# Dressing a nanobody loop for SufC

The target was SufC, the ATPase of the SUF system that assembles iron-sulfur clusters. The binder was a nanobody, a single antibody domain that usually grips its target through three variable loops, CDR1, CDR2 and CDR3. Structures and outcomes alike were computed, not measured: each variant was judged on its modelled complex and on how well the interface in that model scored.

Target sequence: MLSIKNLQASVGDKAILKGINLEVKAGEVHAIMGPNGSGKSTLSNVLAGRENTTVTGGSVTYQGKDLLALAVEERAREGVFLAFQYPVEIPGVGNVYLLKAALNAQRKHRGLPELDAMDFLALVKDKMKLMEMNESMLYRAVNEGFSGGEKKRNEILQMVVLEPSLAILDETDSGLDIDALKVVSHGVNSLRSPERAMILVTHYQRLLDYIKPDFVHVLSDGRIQRSGGPELALELEREGYAWVGDAKNAGVVAP

Starting nanobody: QVQLVESGGGLVQAGGSLRLSCAASGLIDSINVMGWFRQAPGKEREFVAAITDDGITTYADSVKGRFTISRDNSKNTQYLQMNSLKPEDTAVYYCAAVRVGAGGPNLVVKYWGQGTQVTVSS

A model of the two together, with the target as the first chain:
């Protein structure tokens, strides 16, 4: 599904990713954890194709393709989803319009007919029912007046509607909002399938109590220092990140 | 690559009108949203207006009722009719385009024009 080999990247002149190695198979849920400044959001930005980062070395293979060679819109058409928390630069464009446009771009790429407004709305309402979301939320998106919890629900709805092959959820800004934790966990758990891979980027161990990822990776100083199963998240909650940075305890992801 | 070319800028007296045009060329299929931003000297670039490919329009509060955006999808061209111009409308006006297909509806502007100067004298 996804293979990251010795990935190096900078933001401006500062090296942030210093050799990331990560293998993600279809059906797996991976959590990337670490303190602020460890490179977590830089990793998600590189995978999404954001212009604020410069890849300086390594490779990323996605479904047999060089991901780094794909433009942002090409990655999305190939089934890559990144739930961003960056602001919208064009205010007043409704989320329903943008979601329909995104879905129809994927459908056109796959050789499927585009949905008209009625068929699209029916599909979204069905997904909202499965996710136990209030349909009134659909019509509020026009105002851009979403609370933090409403923005998170909207992001998860996007993921559920688009049904990506690889979902990257950057939850570094979710905070300790219990409603946001429940929405993200419900979305991830409902979309688990043998054909879908998911990457969660977070520094909140409590999110992983709700999701229970297959693998946990601890990112520190631009490298994955330790990898393990879901029990590693419990260990981090109990002991914190400080011991992971110790050279004696620093994990190296073996080839 | 998409290229955006603005035209129609110039000098006009306060209370006057201008019509800006922006034509898209290159890989132009699936341009979903087109719009205008402006930047006055020493200020940050600000949103002016946008229009979707199905005709939904949005405007900054400072221009509502004075500016009208329209779009000809067959030509991939958008127009900004600017009426009742004020000296504070003086800025470089940039054409902007969004192509949806990446990561959900929270997309940033993908393509920018070079800008056209609008100067409104008192």

Residues were numbered sequentially along each chain, not by an antibody scheme. In the starting model, CDR1 and CDR2 of the binder sat around Y97 of the target, a helix residue, and the loop just before it. The binder's N32 made a backbone H-bond to Y97 and D53 made another H-bond to it, while V33 packed on V93 and Y97. T58 rested on the target's G92, and F47, from the framework, lay against P91. CDR3 reached the neighboring helices: V100 packed on the target's A101 and A102, the binder's own A102 on V72 and A76, and P105 on L98 and Q158. The glycines of CDR3 offered no side chains at all.

## N32M/G103W/V109N

The first variant combined one swap in CDR1 with two in CDR3, and the calculation strongly disfavored it. The starting design stayed the current lead. N32 had held Y97, G103 had only grazed the helix around A76 and the strand at F81, and V109 had made no steady contact. The variant gave no pose worth trusting, so the blame could not be divided. Putting bulky tryptophan where glycine had been may have been part of the trouble.

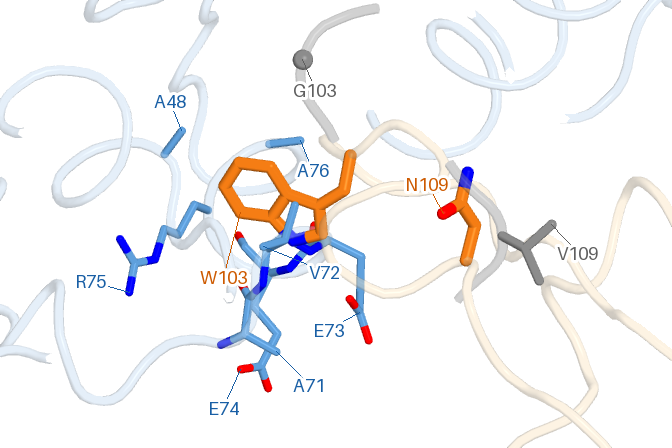
G103W and V109N laid onto the earlier design's pose, with old side chains gray, new ones orange, and target residues A48, A71, V72, E73, E74, R75 and A76 blue. Each close-up shows one of several predicted models, with close polar atoms joined by dashes; a bond that most other predictions lack is treated as absent in the text.

## T52L

This swap in CDR2 was predicted to impair binding, and the current lead was kept. T52 had packed on the target's Y97. Leucine is bulkier and has no hydroxyl, which may have suited that spot poorly, but without a reliable pose this remained a guess.

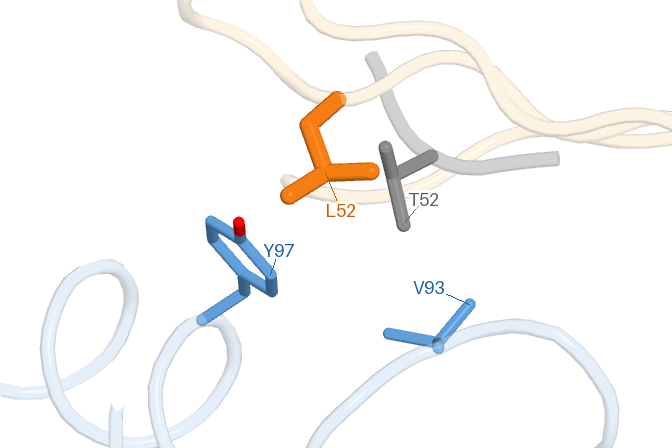
T52L in CDR2, with target residues V93 and Y97.

## T58N

Further along CDR2, T58N gave a variant expected to be a weaker binder, and it was set aside. T58 had packed on G92, in the target's loop. Asparagine is also small and polar, so the chemistry offered no obvious reason for the loss, and the model was too uncertain to supply one.

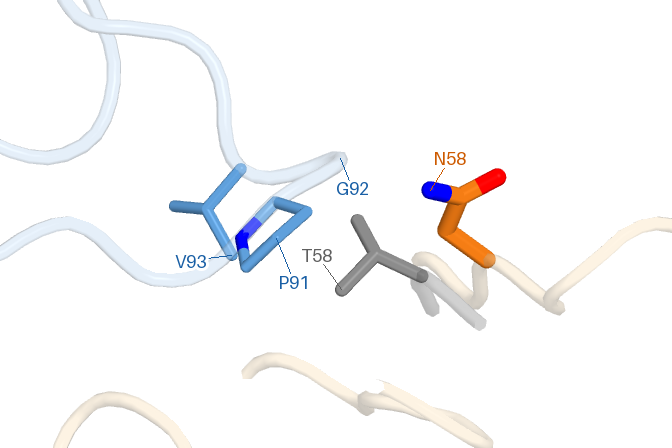
T58N in CDR2, with target residues P91, G92 and V93.

## G101L

Here a CDR3 glycine became leucine, and the modelled interface improved greatly. G101L became the current lead. Oddly, the new side chain itself made only light contact, near E73, A102 and A105 of the target. The clearer gains lay elsewhere: the binder's F37 now packed on P91, and N106 packed on P87 and used its side chain to H-bond the backbone of V88. One possible reason is that leucine made the loop less flexible than glycine had, though the contacts could not prove it.

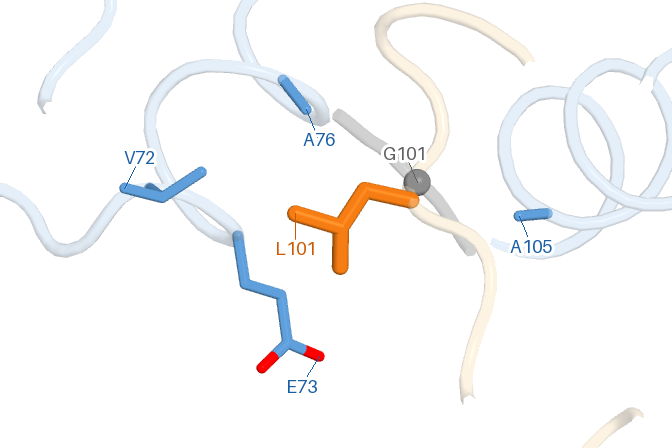
G101L in CDR3, with target residues V72, E73, A76 and A105.

## V33S/T58N/P105W

Built on G101L, this variant changed all three variable loops at once, and its predicted effect was strongly negative. The lead did not change. In that lead, V33 packed on V93 and Y97, T58 packed on G92 and H-bonded its backbone, and P105 lay against L98, L99 and Q158. No dependable pose came back. V33S traded a greasy side chain for a small polar one beside V93 and Y97, a plausible cost, but the three swaps could not be separated.

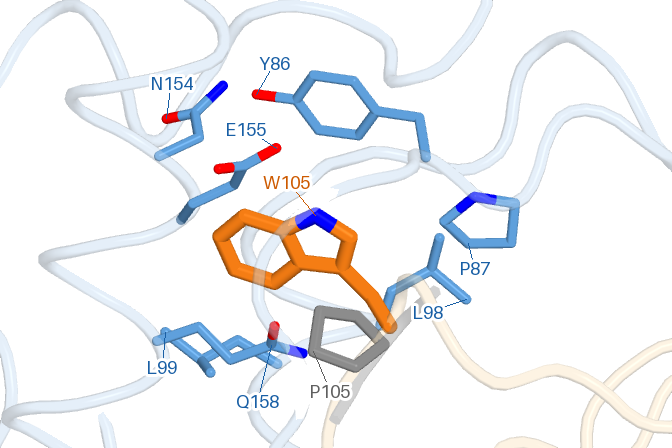
P105W in CDR3, with target residues Y86, P87, L98, L99, N154, E155 and Q158.

## T58N again

The same CDR2 swap was now tried alone on the G101L background, and the calculation saw essentially no difference. The lead stayed as it was. N58 packed on G92 and H-bonded its backbone, just as T58 had. Both side chains are small and polar, which probably let one stand in for the other here.

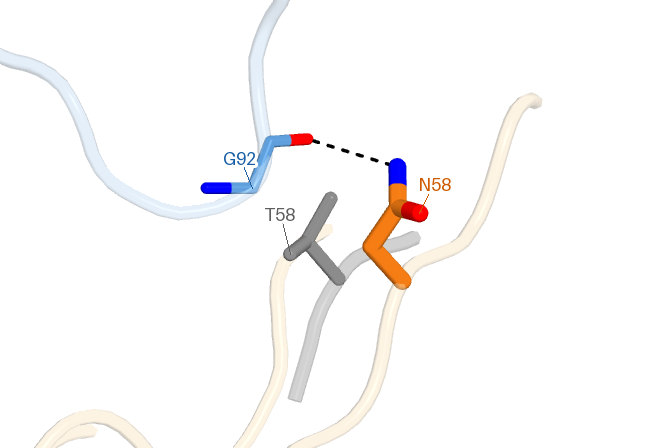
T58N on the G101L background, with target residue G92.

## G103M/V109Y

Two CDR3 swaps went in together, and the variant was predicted to improve binding. It became the current lead. G103 had barely met the target, whereas M103 packed on L98, L99, A102 and Q158. V109 had touched nothing steadily, whereas Y109 packed on I90 and P91 and H-bonded the backbone of P91. The pose shifted too: L101 gained a backbone H-bond to R77, and N106 an H-bond to E73, while P105 left L98. Two larger side chains reaching a largely nonpolar surface seemed a fair explanation, with the credit shared between them.

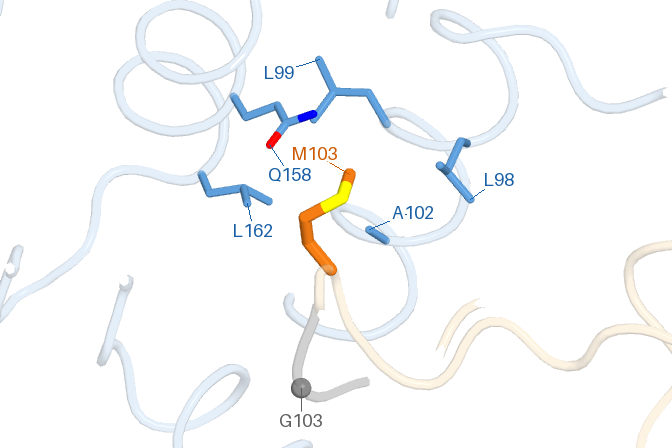
G103M in CDR3, the old binder laid onto the new pose, with target residues L98, L99, A102, Q158 and L162.

## A50L/T52L

This pair enlarged two neighboring CDR2 side chains, and the modelled interface deteriorated. The lead held. L50 packed on G92 and V93, where A50 had touched only G92, and L52 added V93 to the contact with Y97. Yet V33 lost its packing on Y97, and F37 and F47 both came away from P91. The added bulk may have pushed the neighbors off, costing more than it gained.

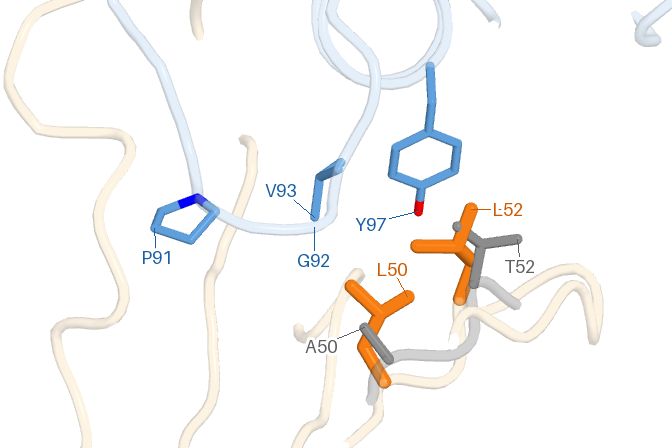
A50L and T52L in CDR2, with target residues P91, G92, V93 and Y97.

## P105W

Tried alone in CDR3, P105W was judged about as good as the lead, which was therefore retained. P105 had packed only on the target's R50. W105 spread over G49, R50, E51 and V72, and its side chain H-bonded the backbone of A48. A large aromatic ring could plausibly cover more surface than proline, but these extra contacts brought no clear predicted gain, and the model did not show why.

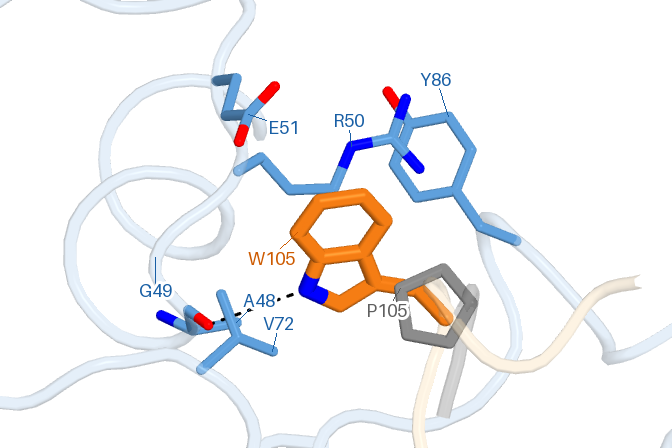
P105W in CDR3, with target residues A48, G49, R50, E51, V72 and Y86.

## V100K

In the middle of CDR3, lysine replaced valine, and the variant was expected to be a much weaker binder. It was dropped. V100 had packed on A101 and A102 of the target, and K100 only grazed E73. The pose moved, taking with it the L101 H-bond to R77, the N106 H-bond to E73 and the packing of M103 on L99. A charged side chain was probably a poor match for a patch lined with alanines.

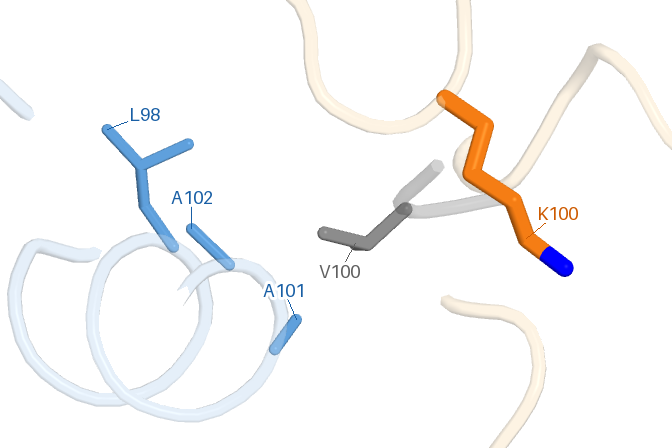
V100K in CDR3, with target residues L98, A101 and A102.

## D29W/V100F

One swap in CDR1 and one in CDR3 made this variant, which the calculation heavily disfavored. The lead remained. D29 had formed a salt bridge with the target's K108, and W29 found no steady partner. F100 lost the packing on A101 and A102 and merely brushed A105. Tryptophan cannot replace aspartate's charge, and phenylalanine may have been too large for valine's place, but the two effects were never told apart.

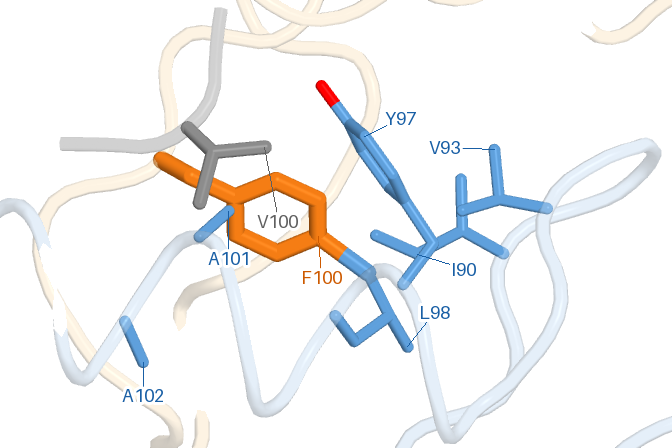
V100F in CDR3, with target residues I90, V93, Y97, L98, A101 and A102.

## A102R

For the binder's own A102, next in CDR3, arginine had a negative predicted effect, and the lead stood. A102 had packed on the target's E73, and R102 packed on both V72 and E73. Opposite charges might have promised more, but the H-bonds from L101 to R77 and from N106 to E73 disappeared, and V100 slid from the target's A102 to L98. The long side chain probably needed room that alanine had not.

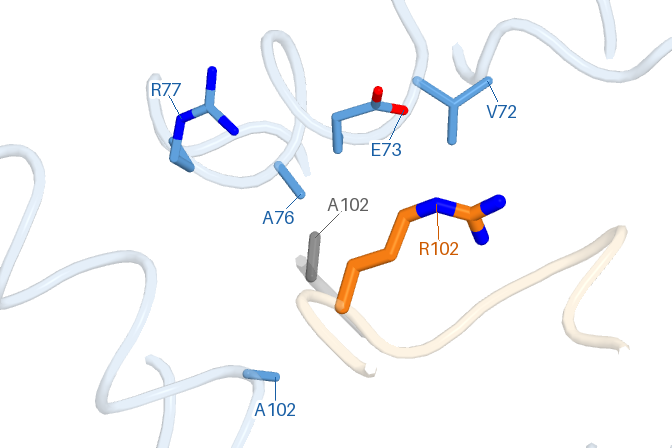
A102R in CDR3, with target residues V72, E73, A76, R77 and A102.

## L101K

The leucine at position 101 was swapped for lysine, and the prediction hardly moved, so leucine was kept. Both side chains packed on E73, and both residues made the backbone H-bond to R77. That bond does not depend directly on the side chain, and lysine's long carbon chain could plausibly pack much as leucine did.

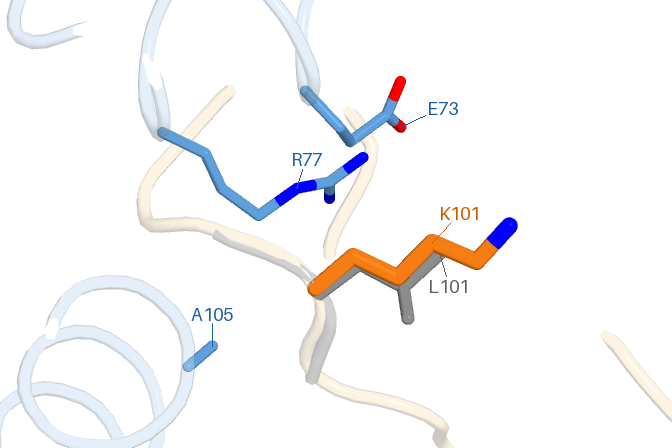
L101K in CDR3, with target residues E73, R77 and A105.

## V33Y/D54E

This variant joined a CDR1 swap to a CDR2 swap, and the modelled interface deteriorated badly. The lead was unchanged. Y33 gained a side-chain H-bond to the backbone of P91 but lost V33's packing on Y97. E54 kept D54's salt bridge with the target's K100, yet it too lost its packing on Y97. Farther off, N106 lost its H-bond to E73. Both swaps enlarged side chains beside Y97, which may have disturbed the fit, though neither could be blamed alone.

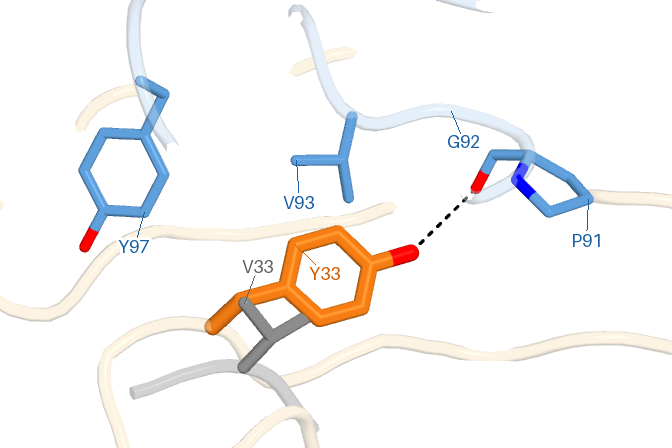
V33Y in CDR1, with target residues P91, G92, V93 and Y97.

## V100N

Position 100 came up again, this time with asparagine, and the variant was predicted to impair binding. The lead was not replaced. N100 packed on E73 instead of the target's A101 and A102, and both the L101 H-bond to R77 and the T58 H-bond to the backbone of G92 were lost. A polar side chain was likely a poorer partner for the alanines than valine.

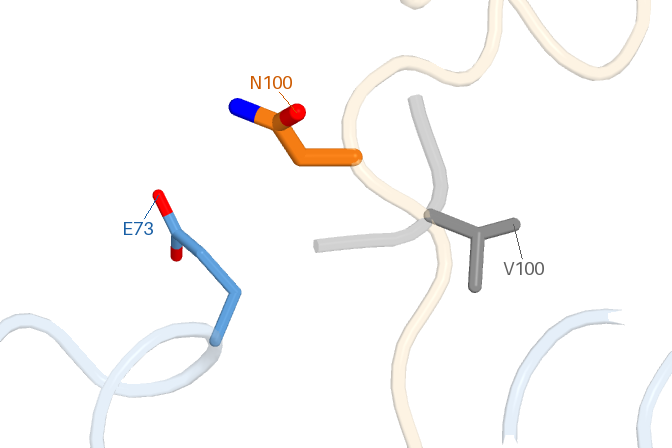
V100N in CDR3, the old binder laid onto the new pose, with target residue E73.

## Y109S

Serine replaced tyrosine at the end of CDR3, and the calculation came down hard against it. The lead kept its tyrosine. Y109 had packed on I90 and P91 and H-bonded the backbone of P91, and S109 made no steady contact. N106 also lost its H-bond to E73. Serine was probably too small to replace the aromatic ring's contacts.

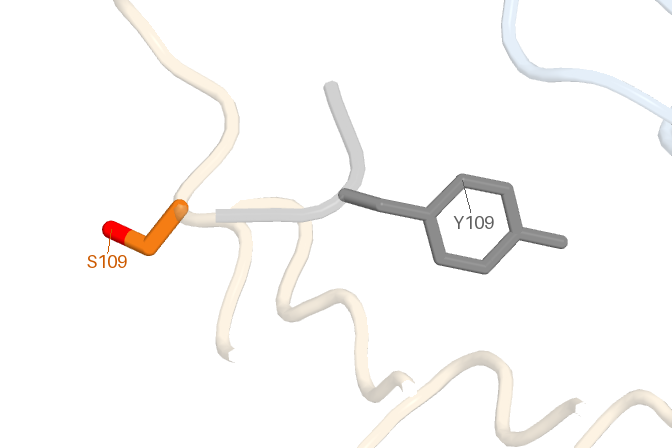
Y109S in CDR3, the old binder laid onto the new pose, with no target residue close enough to be drawn.

## T58N/G104A/P105W

One CDR2 swap and two adjacent CDR3 swaps were combined, and the variant was expected to be a stronger binder. It became the current lead. N58 kept both of T58's contacts with G92. A104 touched V72, A76 and V88 only lightly. W105 packed on A48, G49, R50, E51 and V72 and H-bonded the backbone of A48. M103 also gained V88, although D54 gave up its salt bridge with K100. T58N and P105W had each looked neutral alone on this lead, so the gain may have come from G104A or from the combination; G104A was never tested by itself.

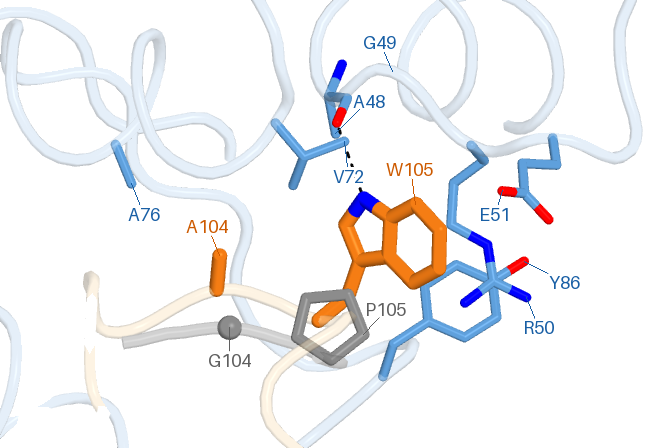
G104A and P105W in CDR3, with target residues A48, G49, R50, E51, V72, A76 and Y86.

## The best design

That last variant was the overall best, and its modelled interface was much stronger than the starting design's. It carried T58N, G101L, G103M, G104A, P105W and V109Y.

Best design: QVQLVESGGGLVQAGGSLRLSCAASGLIDSINVMGWFRQAPGKEREFVAAITDDGITNYADSVKGRFTISRDNSKNTQYLQMNSLKPEDTAVYYCAAVRVLAMAWNLVYKYWGQGTQVTVSS

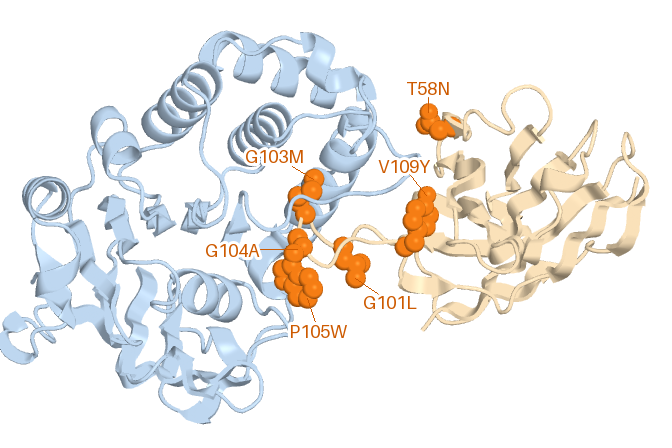
The whole final complex, with the target pale blue, the binder pale orange, and the side chains that differ from the start shown as orange spheres.

## What this target wants from a binder

The predictions favored a CDR3 with side chains that reach the target. At position 109 they favored tyrosine, which met I90 and P91; cutting it back to serine was costly on its own. At 103, methionine served well against L98, L99 and the target's A102, though its gain arrived together with Y109. At 101, leucine was much better than glycine, and lysine did equally well.

Position 100 called for a compact, greasy side chain against the target's A101 and A102. Valine held, lysine and asparagine each lost alone, and phenylalanine lost in company with D29W. Position 102 favored small alanine over arginine. At 105, tryptophan covered the surface from A48 to E51 and V72, but it was neutral alone and helped only as part of a combination.

Around Y97, restraint was favored. Threonine at 52 beat leucine both times, once alone and once beside A50L. Valine at 33 outlasted serine and tyrosine, though both were tried only with other swaps. At 58, threonine and asparagine were interchangeable once G101L was in place.

What the predictions advise avoiding, then, is charge or polarity against the alanine patch, extra bulk in CDR2 near Y97, and the loss of the aromatic ring at 109. Whether any of these designs really binds SufC is still unknown.